# Swapping residues in a nanobody against a Streptomyces bacteriocin

The target, a lactococcin 972 family bacteriocin from Streptomyces: MRNGVKAALATGAIIMAAATPALADTVSVGGGTWSHDMGANTLWSNYKHPYVQHSSSVHGKYWSFSGCTAKGQWSLASADKDHILPNENKAYWSKDC

The starting binder, a 125-residue nanobody (VHH): QVQLQESGGGLVQAGGSLRLSCAASGGTQSFSVMGWFRQAPGKEREFVAASSWSGGSTYYADSVRGRFTISRDNAKNTVYLEMNSLKPEDTAVYYCAAAYFSSENIGRVDDWAFWGQGTQVTVSS

Predicted starting complex, target first:
Amino acid sequence: MRNGVKAALATGAIIMAAATPALADTVSVGGGTWSHDMGANTLWSNYKHPYVQHSSSVHGKYWSFSGCTAKGQWSLASADKDHILPNENKAYWSKDC
Amino acid sequence: QVQLQESGGGLVQAGGSLRLSCAASGGTQSFSVMGWFRQAPGKEREFVAASSWSGGSTYYADSVRGRFTISRDNAKNTVYLEMNSLKPEDTAVYYCAAAYFSSENIGRVDDWAFWGQGTQVTVSS
Repeated sequence: MRNGVKAALATGAIIMAAATPALADTVSVGGGTWSHDMGANTLWSNYKHPYVQHSSSVHGKYWSFSGCTAKGQWSLASADKDHILPNENKAYWSKDC
Repeated sequence: QVQLQESGGGLVQAGGSLRLSCAASGGTQSFSVMGWFRQAPGKEREFVAASSWSGGSTYYADSVRGRFTISRDNAKNTVYLEMNSLKPEDTAVYYCAAAYFSSENIGRVDDWAFWGQGTQVTVSS
């Protein structure tokens, strides 16, 4: 369960997730908290780990990478969705920092 | 922009050796894994080998284990593939690749963010 899976559609939650990750639907993975989804034209991956450096990334029309983030801080990544190849839109979290 | 540039490909007799190099440029040290894939004519691109940035983990396809050795020079952002005991079946275009994380399925091409242009390796019988 170290790597994320392509984000599911959650149109109604998009604004809430983008505004306040702590309020959005999240899952516990790898010892951290992961919020990821897609809206009409964007996808995102936000990940926080309390004890180690971490990162997030997305692959849409292009790759977007948060950088390695200090423990206790949110990694944020977002990109434009690929509407031509919609199965290529994926969100990821990582502790490989 | 990140670019990966392979070198060291060529023609070699079966049983021979080659060393491939791949240098990353474009100003990012964000990759946690670099590695190699290959693609023979008419086949899908397949995983060959990968090395983690921290140097603690190496990964090999079963078809090359014991014959190929991957190494990294992080100061130069370069990964190397030493290929020994080469067989005609190793003939392929070899691609360098880099990823932001170590995937559970290391051979899944969609998880690799950047790719080189490829270098041809031809092993004659």

The site lay mostly on target strands carrying the aromatic residues W63, F65 and Y92, along with S94 and positively charged K90. Target E88, in a helix, and D96, in a loop, added negative charge. Numbering runs sequentially along each chain and follows no antibody scheme.

In the binder's CDR1 loop, S30 initially rested on target F65 and S32 on target D96. In CDR3, Y100, F101 and A113 shared target W63, while S102, D110 and D111 made polar contacts with target D96, K90 and Y92, respectively.

Every structure and binding effect described here was computed, not measured. Each variant was built on the best design so far, called the baseline, and compared with it.

## D111→Y

The D111→Y variant was predicted to come out behind the baseline and was dropped. Binder D111 had hydrogen-bonded to target Y92, whereas with tyrosine the nanobody could not be placed reliably on the target. A large ring may not have fitted where a short polar group had sat.

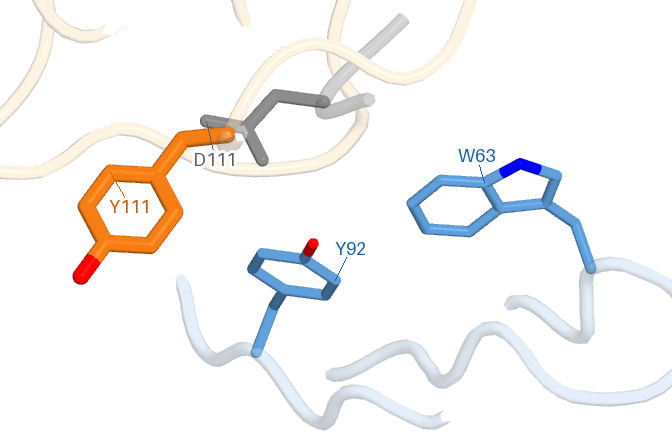
D111→Y is shown with the old side chain in gray, the new one in orange, and target W63 and Y92 in blue. Only one of the repeated predictions is pictured each time, with dashes for its possible hydrogen bonds; the text counts only contacts that most of the models share.

## F101→H

The F101→H variant bound better in the prediction and became the baseline. Phenylalanine had lain against target W63, Y92 and S94, and the smaller, more polar histidine kept only Y92.

Elsewhere, binder S32 gained hydrogen bonds to target S94 and the D96 backbone, and binder Y100 reached target S57, although binder S102 lost its backbone hydrogen bond to target D96. The benefit may have come from letting neighbouring residues settle differently.

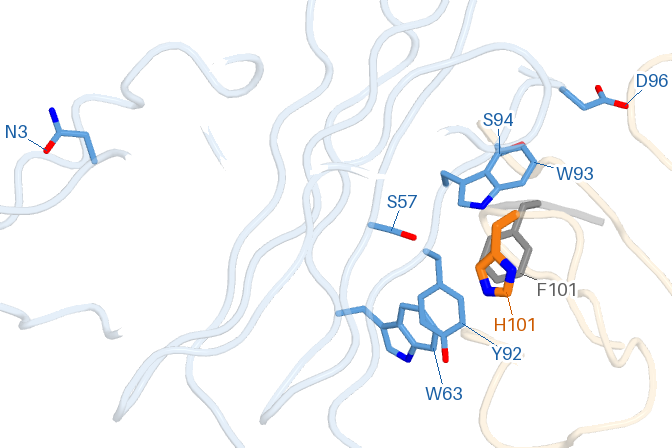
F101→H is shown among target residues including W63, Y92, S94 and D96.

## A113→G

With A113→G, the binder was expected to hold the target far less strongly, so alanine stayed. Its methyl group had leaned on target W63, and the glycine variant found no dependable binding position. Glycine removes that methyl and frees the backbone, either of which could have unsettled CDR3.

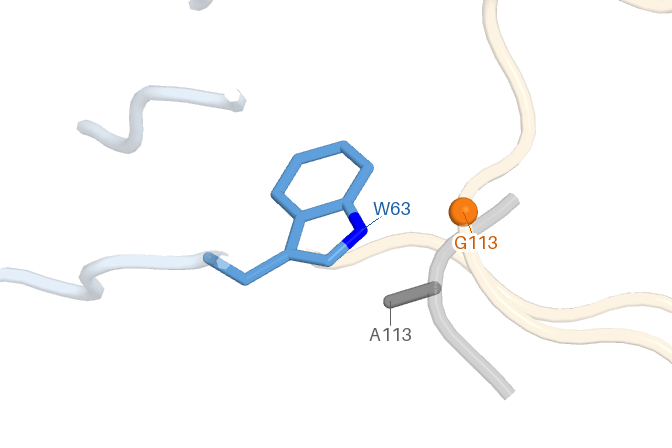
A113→G is shown beside target W63.

## Y100→W, D110→G and A113→P

Together, Y100→W, D110→G and A113→P produced far tighter modelled binding, and all three were carried forward. Binder W100 kept the tyrosine's contacts with target S57, W63 and F65 and added a backbone hydrogen bond to S94. D110→G removed a negative charge close to target E88, and the glycine backbone bonded to target H59. Binder P113 stayed against target W63.

Binder H101 also reached target W63, and binder R108 bonded to the target N87 backbone. Binder S32 traded its bonds to target S94 and the D96 backbone for one to the D96 side chain. Relief of repulsion and a loop stiffened by proline were plausible contributors, but no single swap could be credited.

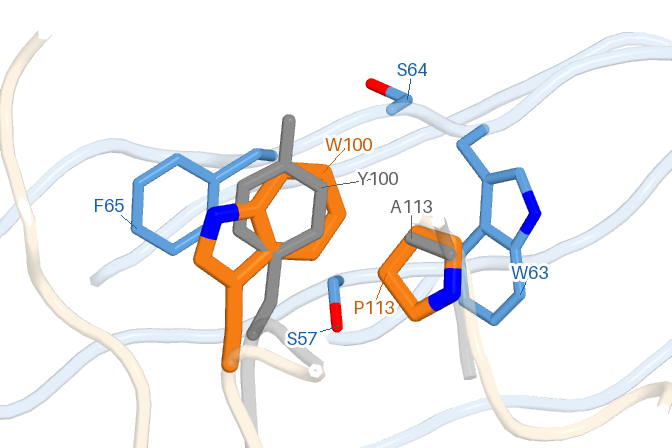
Y100→W and A113→P are shown with target S57, W63, S64 and F65.

## D111→N

The computed verdict on D111→N was essentially unchanged binding, and the baseline kept aspartate. By now binder D111 lay against target K90 and Y92, forming a salt bridge with the first and a hydrogen bond with the second. Asparagine hydrogen-bonded to both and still touched Y92, while binder W53 gained contact with target D96. Since a neutral group of similar shape did about as well, size and hydrogen bonding seemed to matter more here than charge.

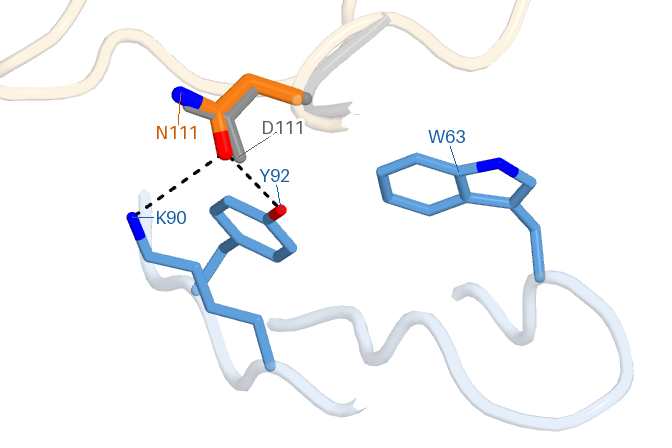
D111→N is shown with target W63, K90 and Y92.

## P113→L

The P113→L variant's predicted grip was far looser than before, and proline stayed. Proline had sat against target W63, but leucine yielded no trustworthy arrangement of the complex. Being hydrophobic was apparently not enough, perhaps because leucine projects farther and restrains the backbone less.

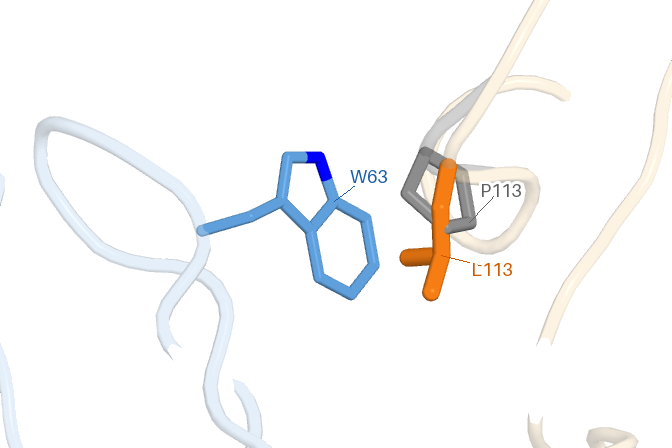
P113→L is shown near target W63, with the variant laid onto the earlier design's pose.

## S30→T

S30→T was predicted to come out ahead and joined the baseline. In CDR1, serine had only grazed target F65, C68 and D96. Threonine settled against target D96 and C97 and hydrogen-bonded to the C97 backbone. It retains a hydroxyl and adds a methyl group, which probably helped it fit against the end of the target chain.

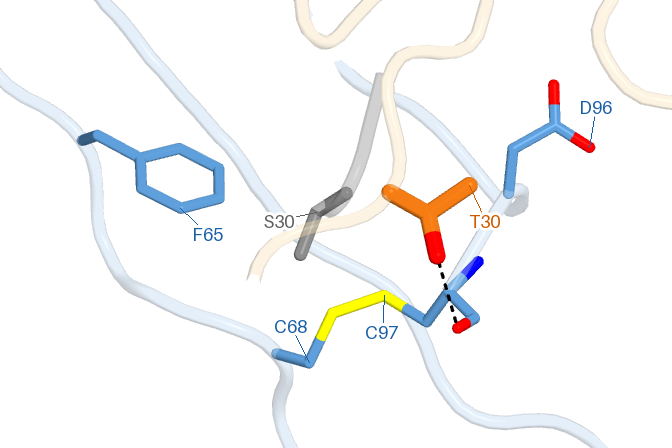
S30→T is shown with target F65, C68, D96 and C97.

## Q29→Y and D111→E

The variant with Q29→Y and D111→E bound worse in the model, and neither swap was kept. Binder position 29, in CDR1, touched target F65 with either side chain. Glutamate preserved the salt bridge to target K90 and the contacts with Y92, but no longer nestled against K90.

Binder E104 lost its own bridge to target K90, and binder R108 exchanged its bond to the target N87 backbone for a bridge to E88. Glutamate's extra carbon may have disturbed this polar network, though the pairing left the cause open.

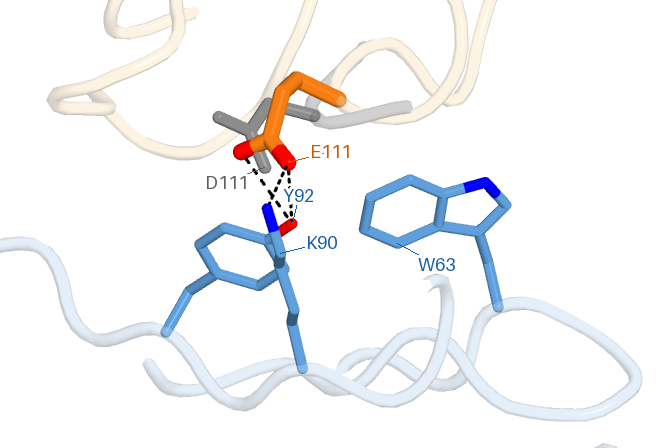
D111→E is shown with target W63, K90 and Y92.

## P113→L alongside T30

When P113→L was made in the baseline carrying T30, the binder was again expected to bind far less strongly, and the swap was discarded. A complex with proline against target W63 gave way to one with no clear geometry. The improvement in CDR1 had not made leucine tolerable in CDR3.

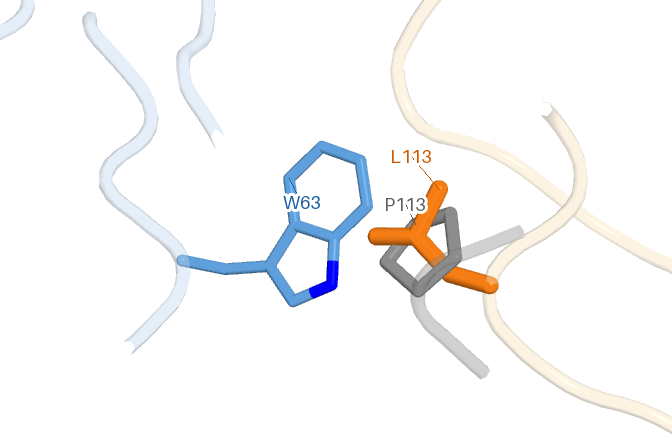
P113→L is shown beside target W63.

## Q29→Y and G110→S

Q29→Y with G110→S produced roughly equivalent computed binding, so the baseline stood. Tyrosine touched target F65, as glutamine had. Binder S110 retained the backbone hydrogen bond to target H59 and added contact with E88. A backbone bond needs no particular side chain, which may explain why a small neutral one was accommodated.

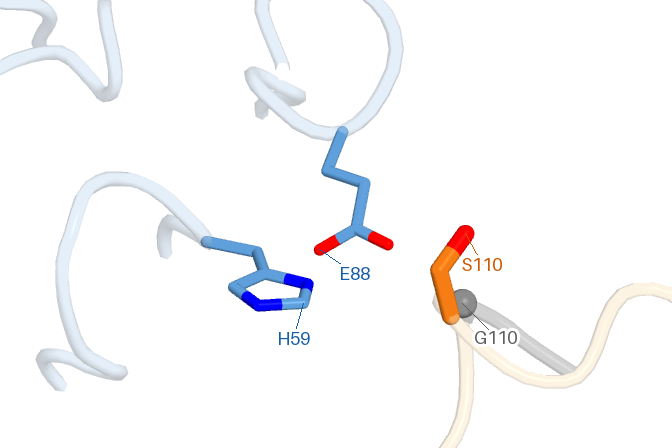
G110→S is shown with target H59 and E88.

## H101→F

The verdict on H101→F was reduced predicted binding, and histidine remained. Phenylalanine kept the contacts with target W63 and Y92 and added S57, but binder T30 lost its packing against target D96, as did binder D111 against target K90. Histidine had now been favored in two backgrounds despite touching less of the target, suggesting that it suited the surrounding interface better.

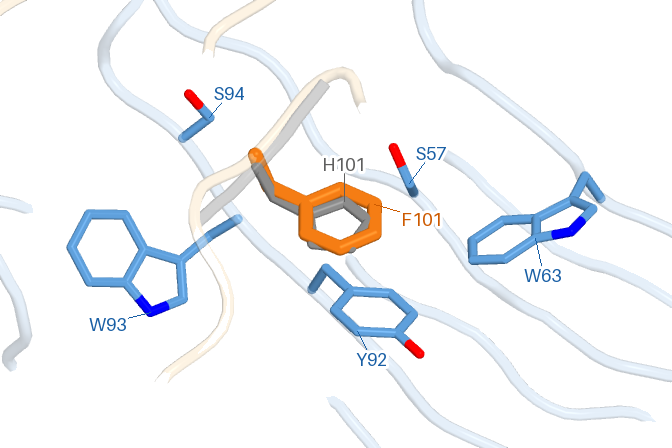
H101→F is shown with target S57, W63, Y92, W93 and S94.

## Q29→Y and W100→Y

With Q29→Y and W100→Y, the modelled grip was tighter than before, and both swaps entered the baseline. Where glutamine had touched target F65, binder Y29 now lay against target S55, G67 and C68 and hydrogen-bonded to the G67 backbone. Binder Y100 gave up target S57 and W63 but kept F65 and the backbone bond to S94. Binder P113 and F114 both reached target F65, and binder R108 gained a salt bridge with target E88.

In the earlier variants containing W100, Y29 had stayed on target F65. The smaller ring at 100 may have let the two loops rearrange, so that the value of one swap depended on the other.

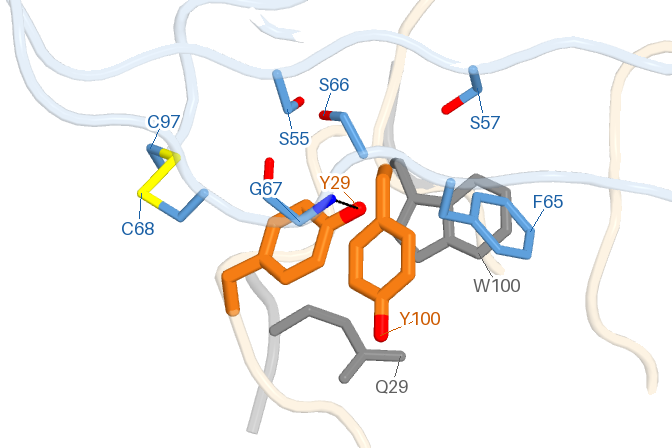
W100→Y and Q29→Y are shown with target residues including S55, F65, G67 and C68.

## H101→G and R108→G

The pairing of H101→G and R108→G was predicted to fall far behind the baseline and was rejected. Histidine had covered target W63 and Y92, and arginine had engaged target N87 and E88, despite lying near the like charge of K90. Without them, no convincing complex emerged. Lost contacts and a floppier CDR3 were both possible causes.

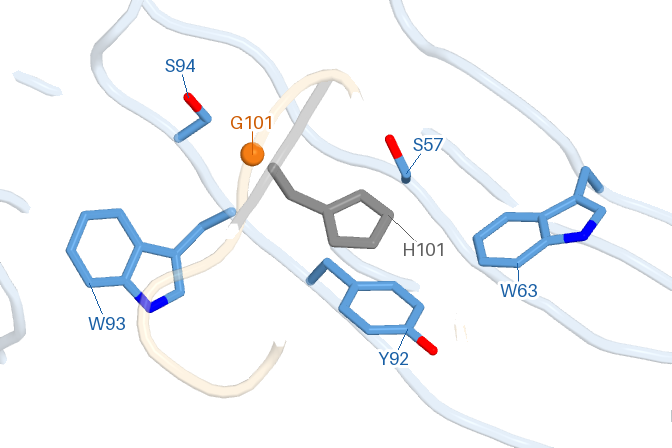
H101→G is shown near target W63, Y92 and S94, with the variant laid onto the earlier design's pose.

## Y29→G, T30→S and D111→E

The variant combining Y29→G, T30→S and D111→E bound far worse in the prediction and was set aside. Glycine made no lasting contact where tyrosine had met target S55, G67 and C68, and serine only brushed target D96 and C97, where threonine had sat firmly.

Glutamate kept its polar bonds but again lost close packing with target K90. The links from binder E104 to target K90 and from binder R108 to target N87 also disappeared again. That repetition pointed to glutamate as the source of the local disturbance, while the trimmed CDR1 probably added to the loss.

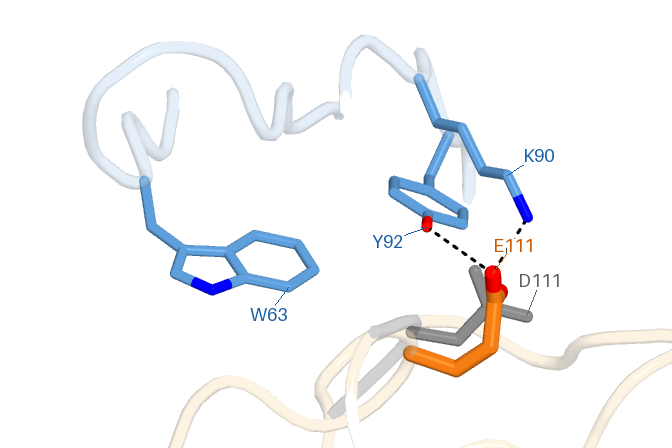
D111→E is shown beside target W63, K90 and Y92.

## S103→K and G110→N

With S103→K and G110→N, the binder was expected to bind less strongly, and neither swap was retained. Binder S103 had scarcely met target K90, and lysine placed another positive charge beside it. Asparagine kept the backbone bond to target H59 and both touched and hydrogen-bonded to E88. However, the salt bridges from binder E104 to target K90 and from binder R108 to target E88 vanished, so the newcomers may have competed with existing partners.

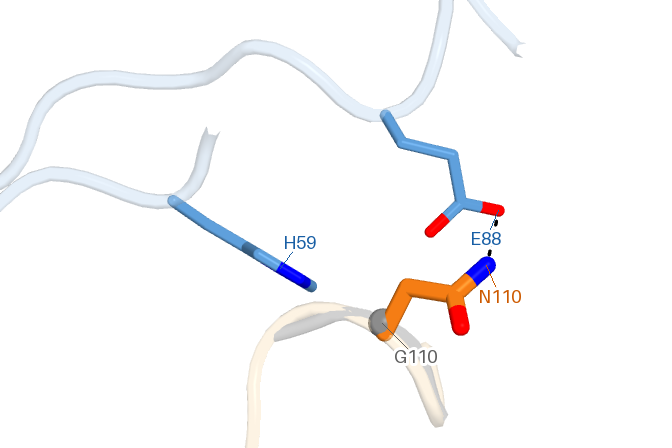
G110→N is shown with target H59 and E88.

## T30→R, S54→K and H101→R

T30→R, S54→K and H101→R together produced far looser computed binding, leaving the baseline unchanged. Binder R30 only skimmed target D96, giving up threonine's seat on D96 and C97. In CDR2, K54 touched target D96 but lacked serine's hydrogen bond to it. Binder R101 kept target Y92 and lost W63.

Binder S102 gained packing and a backbone-to-backbone bond with target W93, but binder Y100 lost its bond to target S94, and binder E104 its bridge to target K90. None of the new positive charges formed a salt bridge with target D96, perhaps because these long side chains fitted poorly.

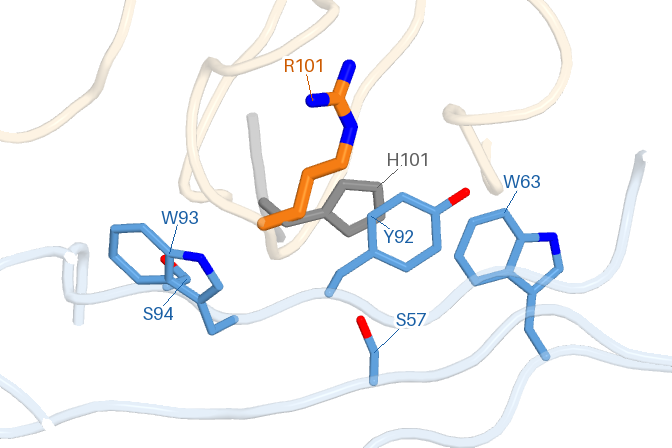
H101→R is shown with target S57, W63, Y92, W93 and S94.

## T30→Y, R108→G and P113→I

The predicted verdict on T30→Y, R108→G and P113→I was greatly reduced binding, and none was kept. Threonine had contacted target D96 and C97, arginine target N87 and E88, and proline target W63 and F65. The variant had no reliable placement, so contacts could not apportion the loss, although trouble with isoleucine would be consistent with the leucine results at 113.

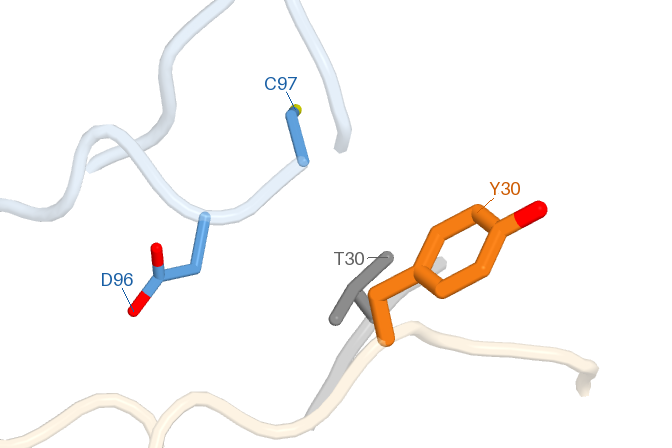
T30→Y is shown near target D96 and C97, with the variant laid onto the earlier design's pose.

## What this target wanted from a binder

The best design overall: QVQLQESGGGLVQAGGSLRLSCAASGGTYTFSVMGWFRQAPGKEREFVAASSWSGGSTYYADSVRGRFTISRDNAKNTVYLEMNSLKPEDTAVYYCAAAYHSSENIGRVGDWPFWGQGTQVTVSS

It carried Q29→Y, S30→T, F101→H, D110→G and A113→P, with position 100 back at tyrosine. It was predicted to bind far better than the starting nanobody, and its interface was modelled with confidence.

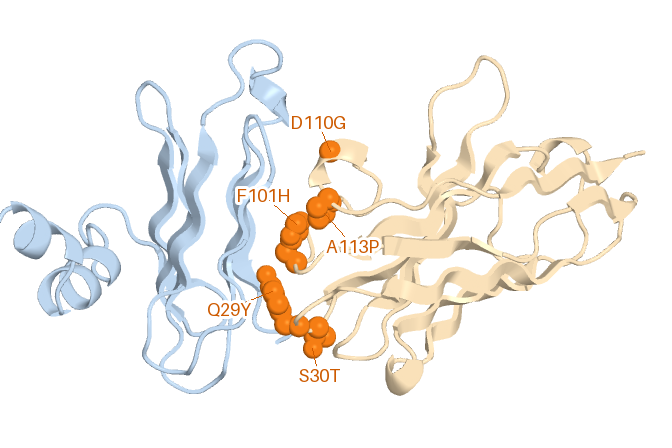
The whole final complex is shown with the target in pale blue, the binder in pale orange, and side chains that differ from the start as orange spheres.

Over the target's aromatic W63, F65 and Y92, the predictions favored rings from CDR3: Y100, H101, P113 and F114. Histidine was preferred to phenylalanine at 101, and 113 appeared to need a compact residue such as proline or alanine.

Around target H59, E88 and K90, they favored a small neutral residue at binder position 110 and a short polar one, aspartate or asparagine, at 111, with binder E104 and R108 left free to form salt bridges. Along the target's loops, they favored threonine at binder position 30 and tyrosine at 29 when paired with Y100, while binder S32, W53 and S54 gathered around target D96.

The predictions argued against glycine or leucine at binder position 113 and tyrosine at 111. With less certainty, because the swaps came in groups, they also argued against glutamate at 111, stripping 29, 101 or 108 down to glycine, and adding long positive side chains near target K90 or D96.